# Nanobody substitutions against a transcription regulator from Halobacteria

Target, a transcription regulator from Halobacteria: MSTFEHKTDAEILETLLEHAPVHVTDLAMATDTHAITVDQTCSRLYQQGLIYPLGRGCYKVTDAGRRLVETECDL

Starting nanobody (each chain numbered sequentially): QVQLVESGGGLVQAGGSLRLSCAASGNILSKGIMGWYRQTPGSQRELVATIAVINNRFAGNTNYVDSVKGRFTISGDNAKNTVYLQMSSLKPEDTAVYYCNLLQYSRKSSSLYDYWGQGTQVTVSS

Predicted starting complex, target first:
């Protein structure tokens, strides 16, 4: 049985949702997180289908990633 | 806590079909993504297919990796809290351990939570 809590992953995904497209270095500054950790986190989020690369180190949130984080106030 | 139990793996000839099942027990939160990943020895785990969980129900919002589009179909049974992966036109390159995953987001804790099954082997012979 394994459950893994990923606070940094959530914070980066939330930042991307609010500000995408965002470069990795801007993500590092915005989240006060080392660039290596941001890069590893973005790779993980991409493998999970939550973000996708636009090239030049920028990322955008997929429909799946948006749906996961969005509040359901609008139905 | 959520527990995920996969079943339905096995040995099948190329061109054949299998249906994988993933039964979830415990409290599936109101919001999440459930689906399947696969892994071959020496490689990283690859997302295969996902289905959204909204209001404790499997929604029609699905995603597939390009290599399985048109061949695999993900679906859910709300009454059984079970997700299925119907695999058709299987190829030797589909050989892998298939893992069920539930990814949940909590705004309250600002966290993502992963739940993983133990995996089921799918072997496609030529």
């Amino acid at each position: 049985m394994s459950t893994f809590e990923h606070k940094t992953d959530a914070e980066i995904l939330e930042t991307l949702l609010e500000h995408a497209p965002v470069h990795v270095t801007d993500l590092a500054m915005a989240t006060d997180t080392h660039a290596i950790t941001v890069d590893q986190t973005c790779s993980r989020l991409y493998q999970q289908g939550l973000i996708y690369p636009l090239g030049r180190g920028c990322y955008k949130v997929t429909d799946a990633g948006r749906r996961l984080v969005e509040t359901e106030c609008d139905l | 806590q959520v527990q995920l139990v996969e079943s339905g793996g096995g040995l099948v000839q190329a061109g054949g079909s299998l249906r994988l099942s993933c039964a979830a027990s415990g409290n599936i939160l109101s919001k999440g993504i459930m689906g399947w990943y696969r892994q071959t020895p020496g490689s990283q785990r690859e997302l295969v297919a996902t289905i959204a969980v909204i209001n404790n129900r499997f929604a029609g919002n699905t995603n597939y990796v390009d290599s399985v589009k048109g061949r695999f179909t993900i679906s859910g049974d709300n009454a059984k809290n079970t997700v299925y992966l119907q695999m058709s036109s299987l190829k030797p390159e589909d050989t892998a351990v298939y893992y069920c995953n539930l990814l949940q987001y909590s705004r309250k804790s600002s966290s993502l939570y992963d739940y993983w099954g133990q995996g089921t082997q799918v072997t496609v012979s030529s």

All structures and effects on binding here are computed predictions, and none has been tested experimentally.

## Y105F/Y115M

Y105F/Y115M came out behind the starting design in the prediction. In the nanobody's CDR3 loop, Tyr105 had hydrogen-bonded to the target's Glu14 and rested against Glu14, Leu68 and Val69, while Tyr115 lay against the target's Thr3. Phenylalanine lacks the hydroxyl for that bond, and methionine replaces a flat ring with a flexible chain. The mutant could not be placed reliably, so the cost of each substitution remained unclear, and the starting design stayed the incumbent.

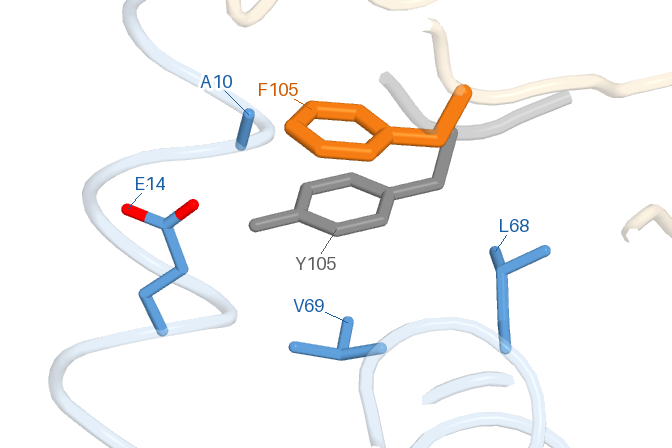
Y105F laid onto the earlier design's pose near target Ala10, Glu14, Leu68 and Val69, with the old side chain gray, the new one orange and target residues blue. The close-ups each come from a single predicted structure, whose polar contacts are dashed; a bond that most other predictions lack is treated as absent in the text.

## S110G/S111Y

S110G/S111Y was predicted to destabilize the complex and was dropped. Both CDR3 serines had hydrogen-bonded to target glutamates, Ser110 to Glu14 and Ser111 to Glu5. Glycine has no side chain to offer, and tyrosine carries its hydroxyl much farther from the backbone. Either could have disturbed these bonds, though no dependable pose emerged to show it.

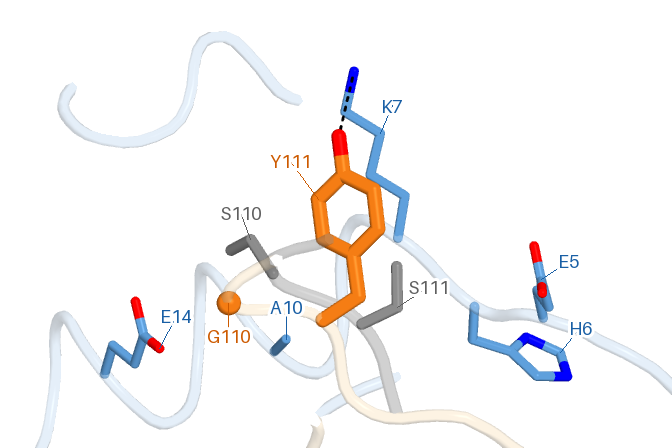
S110G and S111Y with target Glu5, His6, Lys7, Ala10 and Glu14.

## D114P/Y115Q

The prediction put D114P/Y115Q about level with the incumbent, which stayed. Asp114 in CDR3 had paired backbone to backbone with the target's Phe4, a strand interaction that proline, lacking an amide hydrogen, is poorly suited to make. Neither new residue kept a steady hold on the target, and the nanobody's Ser109 lost its bond to Lys7. Meanwhile, nanobody Tyr37 and Leu103 picked up the target's Gln48, which may have offset the losses.

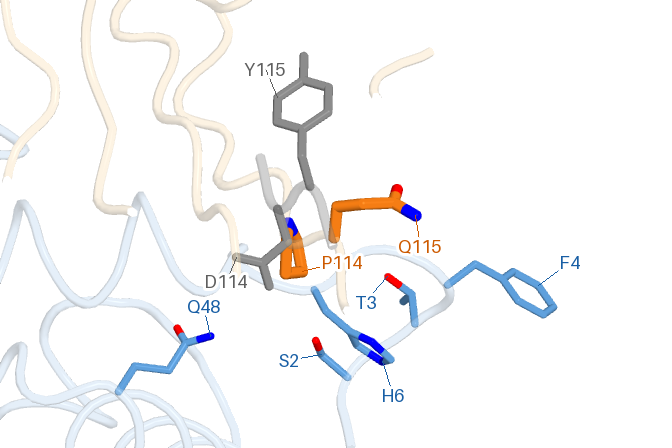
D114P and Y115Q with target Ser2, Thr3, Phe4, His6 and Gln48.

## Y115H

Y115H was predicted to stabilize the complex and became the incumbent. Tyrosine had only leaned on Thr3 in the target's N-terminal strand, whereas histidine kept that contact and added a hydrogen bond to the same residue. A compact ring with polar nitrogens suits a threonine neighbor, and since this substitution came alone, the new bond was a likely source of the gain.

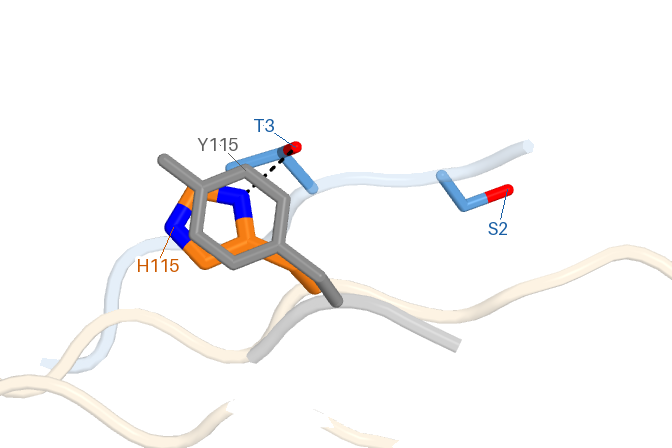
Y115H with target Ser2 and Thr3.

## L112M/D114L

L112M/D114L fell far behind the incumbent in the prediction. Leu112 in CDR3 had paired with the backbone of the target's His6 and packed against Asp9, Ala10 and Leu13 in the adjoining target helix. Nanobody Asp114, besides pairing with Phe4, had hydrogen-bonded to the target's His6 and Gln48. Leucine cannot make such side-chain bonds, and methionine may have fitted the helix less snugly. The discarded mutant had no reliable pose in which to check either idea.

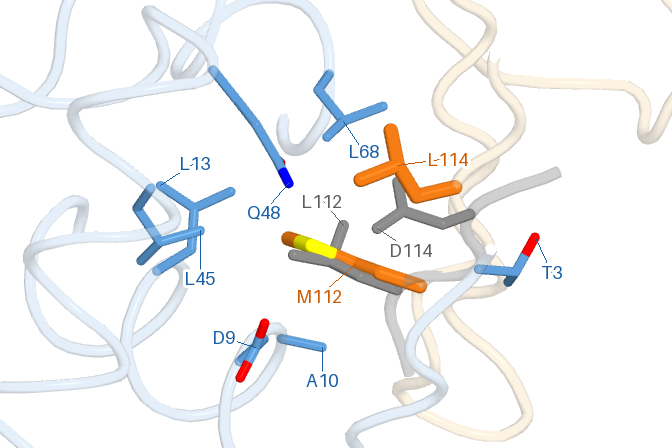
L112M and D114L with target Thr3, Asp9, Ala10, Leu13, Leu45, Gln48 and Leu68.

## S30V/D114L

A large destabilization was predicted for S30V/D114L, which was also set aside without a trustworthy pose. Ser30 in CDR1 had made no lasting target contact, while Asp114 had the polar partners just described. Two heavy losses sharing D114L suggested that a greasy side chain sat badly beside the target's His6 and Gln48, although that substitution was never tested alone.

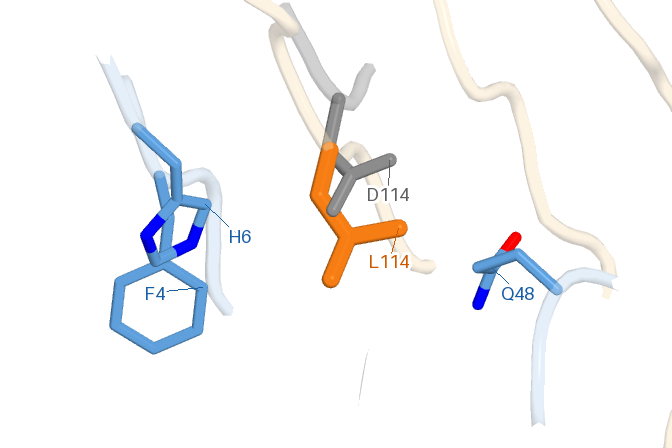
D114L with target Phe4, His6 and Gln48.

## L103F/S111T

In the prediction, L103F/S111T trailed the incumbent by a wide margin and was not kept. Leu103 in CDR3 had nestled against the target's Leu50 and Leu68, and Ser111 had bonded to Glu5. Phenylalanine could have crowded the leucine patch, while threonine keeps a hydroxyl but adds a branch next to the backbone. With the mutant's placement uncertain, both explanations remained guesses.

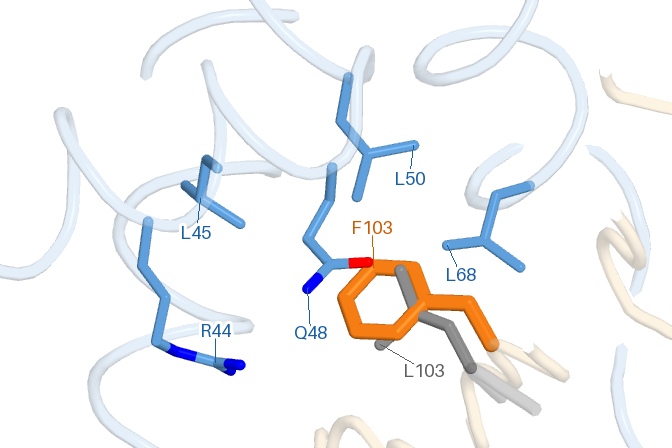
L103F with target Arg44, Leu45, Gln48, Leu50 and Leu68.

## A52E/S110R

A52E/S110R came out far ahead in the prediction and took over as the incumbent. Ala52 in CDR2 had only grazed the target's Arg67, but glutamate formed a salt bridge with it and also lay against Ala64. In CDR3, Arg110 replaced serine's hydrogen bond to the target's Glu14 with a salt bridge.

Each substitution thus placed an opposite charge beside a charged helix residue. That apparently outweighed the loss of framework contacts from Gln44 to the target's Gln47 and from Asn61 to Arg67, though this mutant could not show how the gain was shared.

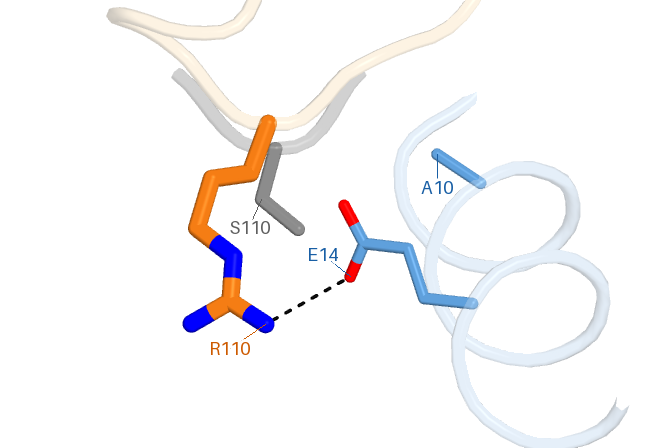
S110R with target Ala10 and Glu14.

## E52L

E52L was predicted to destabilize the complex severely, so glutamate stayed. Leucine still touched the target's Arg67 but gave up the salt bridge and the contact with Ala64. A new contact between nanobody Ile54 and the target's Glu72 did not make up for it. This single substitution argued that position 52 needed the negative charge, and that bulk against the arginine was not enough.

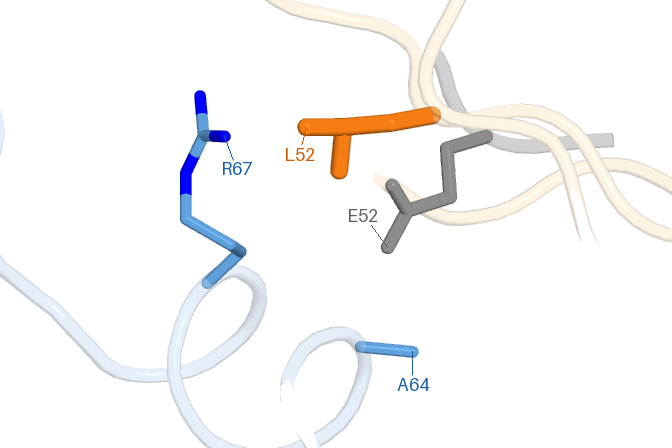
E52L with target Ala64 and Arg67.

## I54L

I54L left the predicted stability essentially unchanged and was not adopted. In the incumbent, Ile54 of CDR2 merely brushed the target's Arg67, and leucine found no steady partner. Exchanging similar hydrophobic residues at the fringe of the interface seemed to put little at stake.

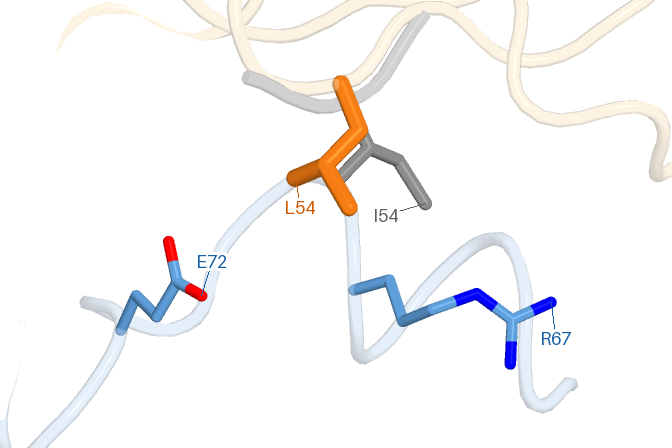
I54L with target Arg67 and Glu72.

## Q104M/Y105F

Q104M/Y105F finished behind the incumbent in the prediction and was dropped. Position 104 in CDR3 hardly reached the target's Leu68 as either glutamine or methionine. Phe105 kept the ring's packing against Glu14, Leu68 and Val69 and added Ala10, but lost the hydrogen bond to Glu14. That bond may have mattered in this setting, or methionine may have affected the loop in a way the contacts did not reveal.

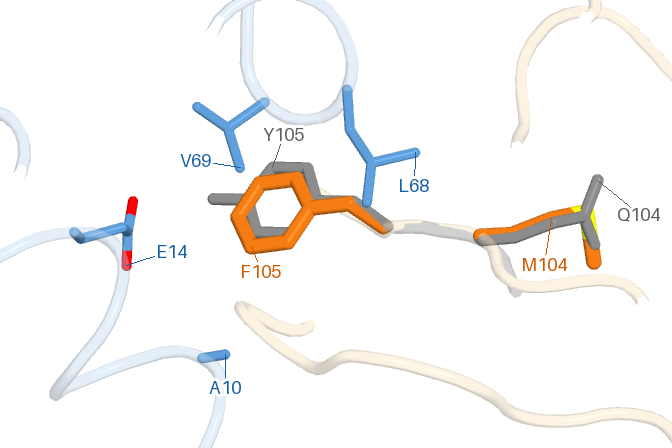
Q104M and Y105F with target Ala10, Glu14, Leu68 and Val69.

## I33L/S111R

The complex was predicted to be much less stable with I33L/S111R, and the incumbent held. Ile33 in CDR1 had rested on the target's Leu68, whereas leucine only skimmed Gln48 and Leu50. Ser111 had been hydrogen-bonding to both Glu5 and Lys7 of the target. Arginine made a salt bridge with Glu5 but brought its positive charge close to Lys7, and nanobody Ser109 lost its backbone bond to that lysine. Repulsion and poorer hydrophobic packing were both plausible causes.

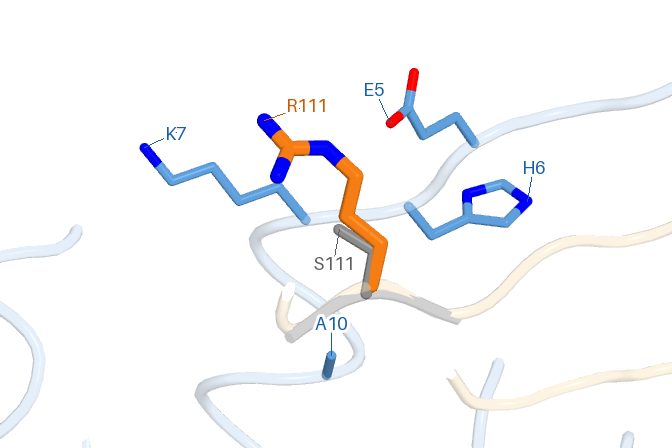
S111R with target Glu5, His6, Lys7 and Ala10.

## K31H

K31H made no clear difference in the prediction, so lysine was retained. Lys31 in CDR1 had hydrogen-bonded to the backbone of the target's Arg67 and Glu70 and touched Leu68. Histidine lay against Thr71 instead, while nanobody Ile33, Ser106 and Arg107 gained contacts with the target's Leu50, Leu75 and Glu72, respectively. The added packing may have balanced the lost bonds.

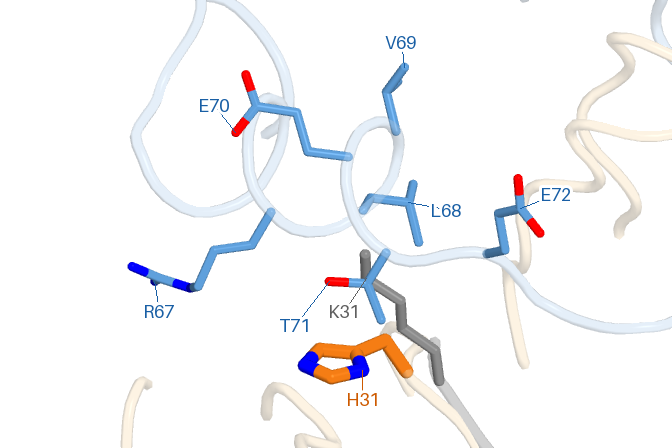
K31H with target Arg67, Leu68, Val69, Glu70, Thr71 and Glu72.

## R107K/H115Y

R107K/H115Y was predicted to destabilize the complex and went no further. Arg107 in CDR3 had hydrogen-bonded to the backbone of the target's Val69, and the shorter lysine kept only the contact with Thr71. Restoring Tyr115 removed the hydrogen bond to the target's Thr3, and framework Gln44 regaining Gln47 did not compensate. The result agreed with the earlier benefit of histidine, leaving the separate cost of R107K unknown.

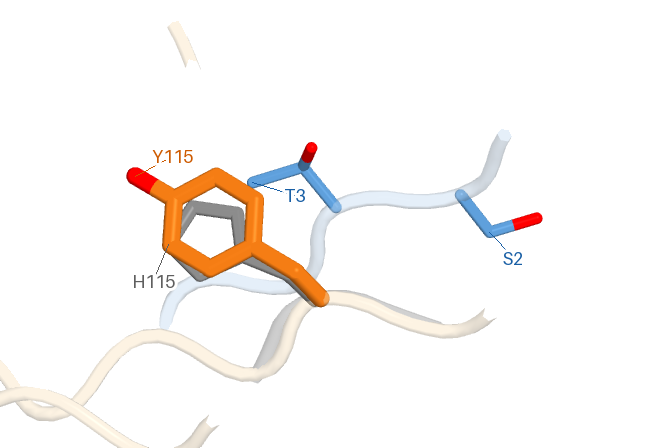
H115Y with target Ser2 and Thr3.

## Q104D/Y105W

Q104D/Y105W came out a long way behind in the prediction and was rejected. Trp105 packed against the same target residues as tyrosine, Glu14, Leu68 and Val69, without the hydrogen bond. Asp104 remained marginal to Leu68. Elsewhere, nanobody Lys31 shifted its bond from Arg67 to Leu68, Leu112 lost Asp9, and Gln44 regained Gln47. The bulkier ring or the new charge may have strained CDR3, but these modest changes did not explain so large a drop.

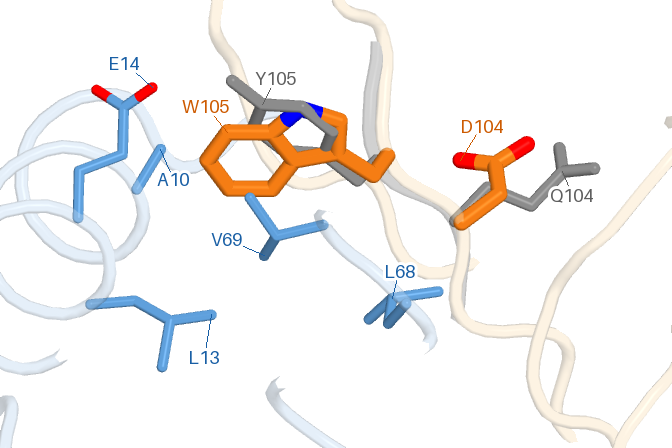
Q104D and Y105W with target Ala10, Leu13, Glu14, Leu68 and Val69.

## I54V/S109A

I54V/S109A roughly tied with the incumbent in the prediction and did not replace it. Val54 lost isoleucine's faint contact with the target's Arg67, again with little apparent consequence. Position 109 in CDR3 bonded to the target's Lys7 through its own backbone, so alanine preserved the bond without needing a hydroxyl.

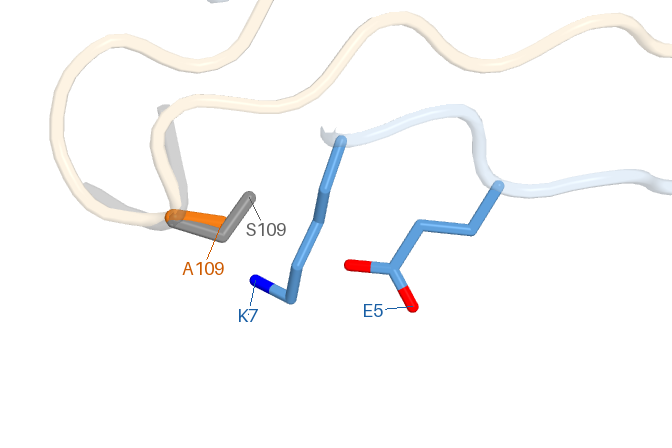
S109A with target Glu5 and Lys7.

## Y105F/D114E

Y105F/D114E was predicted to stabilize the complex and became the new incumbent. Phe105 gave up the hydrogen bond to the target's Glu14 but added Ala10 and Leu13 to the ring's existing packing. Glu114 kept the backbone pairing with Phe4 and the bond to His6, and reached Gln48, which aspartate had no longer been bonding in the previous incumbent. Nanobody Gln44 regained Gln47, while Leu103 lost Leu68 and Leu112 lost Ala10.

Y105F had already appeared in two mutants that fell behind, so the longer acid at 114 may have driven the gain, or the pair may have worked together. Neither was tested alone.

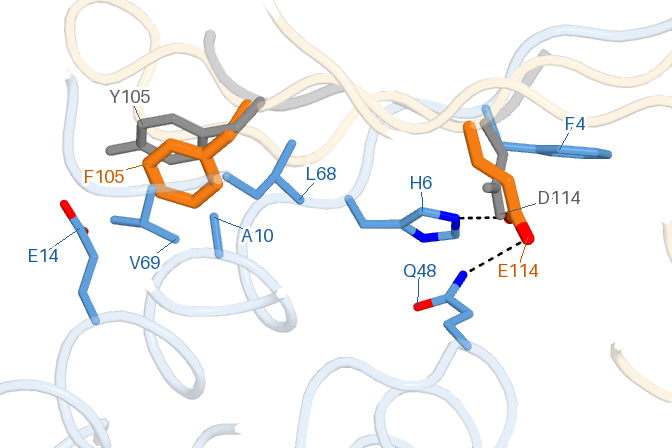
Y105F and D114E with target Phe4, His6, Ala10, Glu14, Gln48, Leu68 and Val69.

## E52I/R110M

E52I/R110M was predicted to destabilize the complex sharply, leaving the incumbent in place. Ile52 touched the target's Arg67 without a salt bridge, and Met110 settled against Ala10 instead of pairing with Glu14. Nanobody Phe105 also slipped off Leu13 and Glu14. New contacts from Lys31 and Arg107 to the target's Thr71 and Glu72 were evidently too little, consistent with charge pairing counting for more than hydrophobic bulk at these sites.

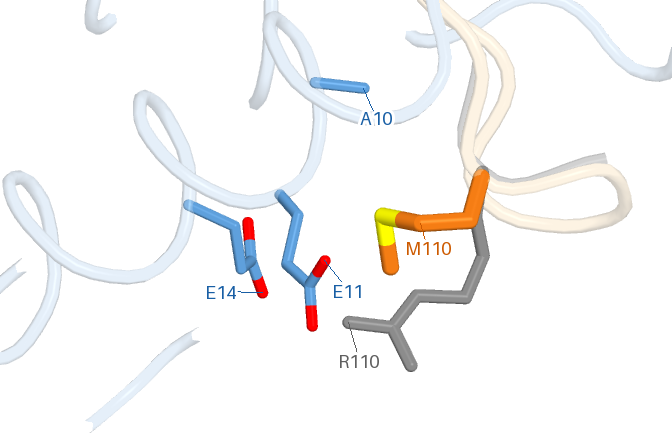
R110M with target Ala10, Glu11 and Glu14.

## What this target wants from a binder

The best design carried A52E/Y105F/S110R/D114E/Y115H and came out far ahead of the start in the prediction, with a confidently modeled interface.

Final nanobody: QVQLVESGGGLVQAGGSLRLSCAASGNILSKGIMGWYRQTPGSQRELVATIEVINNRFAGNTNYVDSVKGRFTISGDNAKNTVYLQMSSLKPEDTAVYYCNLLQFSRKSRSLYEHWGQGTQVTVSS

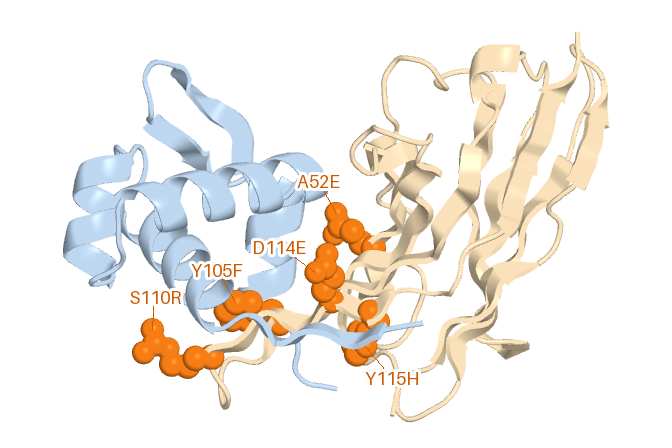
The whole final complex, with the target pale blue, the nanobody pale orange and side chains that differ from the start as orange spheres.

The predictions favored opposite charges facing the target's helices: glutamate at nanobody position 52 for Arg67, and arginine at 110 for Glu14. The evidence was firmest at 52, where a single substitution removed the charge at great cost.

Along the target's N-terminal strand, the favored design paired the backbones of nanobody residues 112, 114 and 116 with His6, Phe4 and Ser2. Polar side chains completed this edge, with a small serine at 111 for Glu5 and Lys7, an acid at 114 for His6 and Gln48, and histidine at 115 for Thr3. Nanobody Ile33, Leu103 and Phe105 covered the hydrophobic surface formed by the target's Ala10, Leu13, Leu50, Ala64, Leu68 and Val69, although phenylalanine came out ahead only alongside Glu114.

The predictions disfavored hydrophobic replacements at nanobody position 52. More tentatively, because the substitutions came in pairs, they also disfavored methionine or glycine at 110, leucine at 114, larger rings at 103 and 105, and anything bigger than serine at 111, including a positive charge beside the target's Lys7. Positions 31, 54 and 109 tolerated the substitutions tried but offered no predicted gain.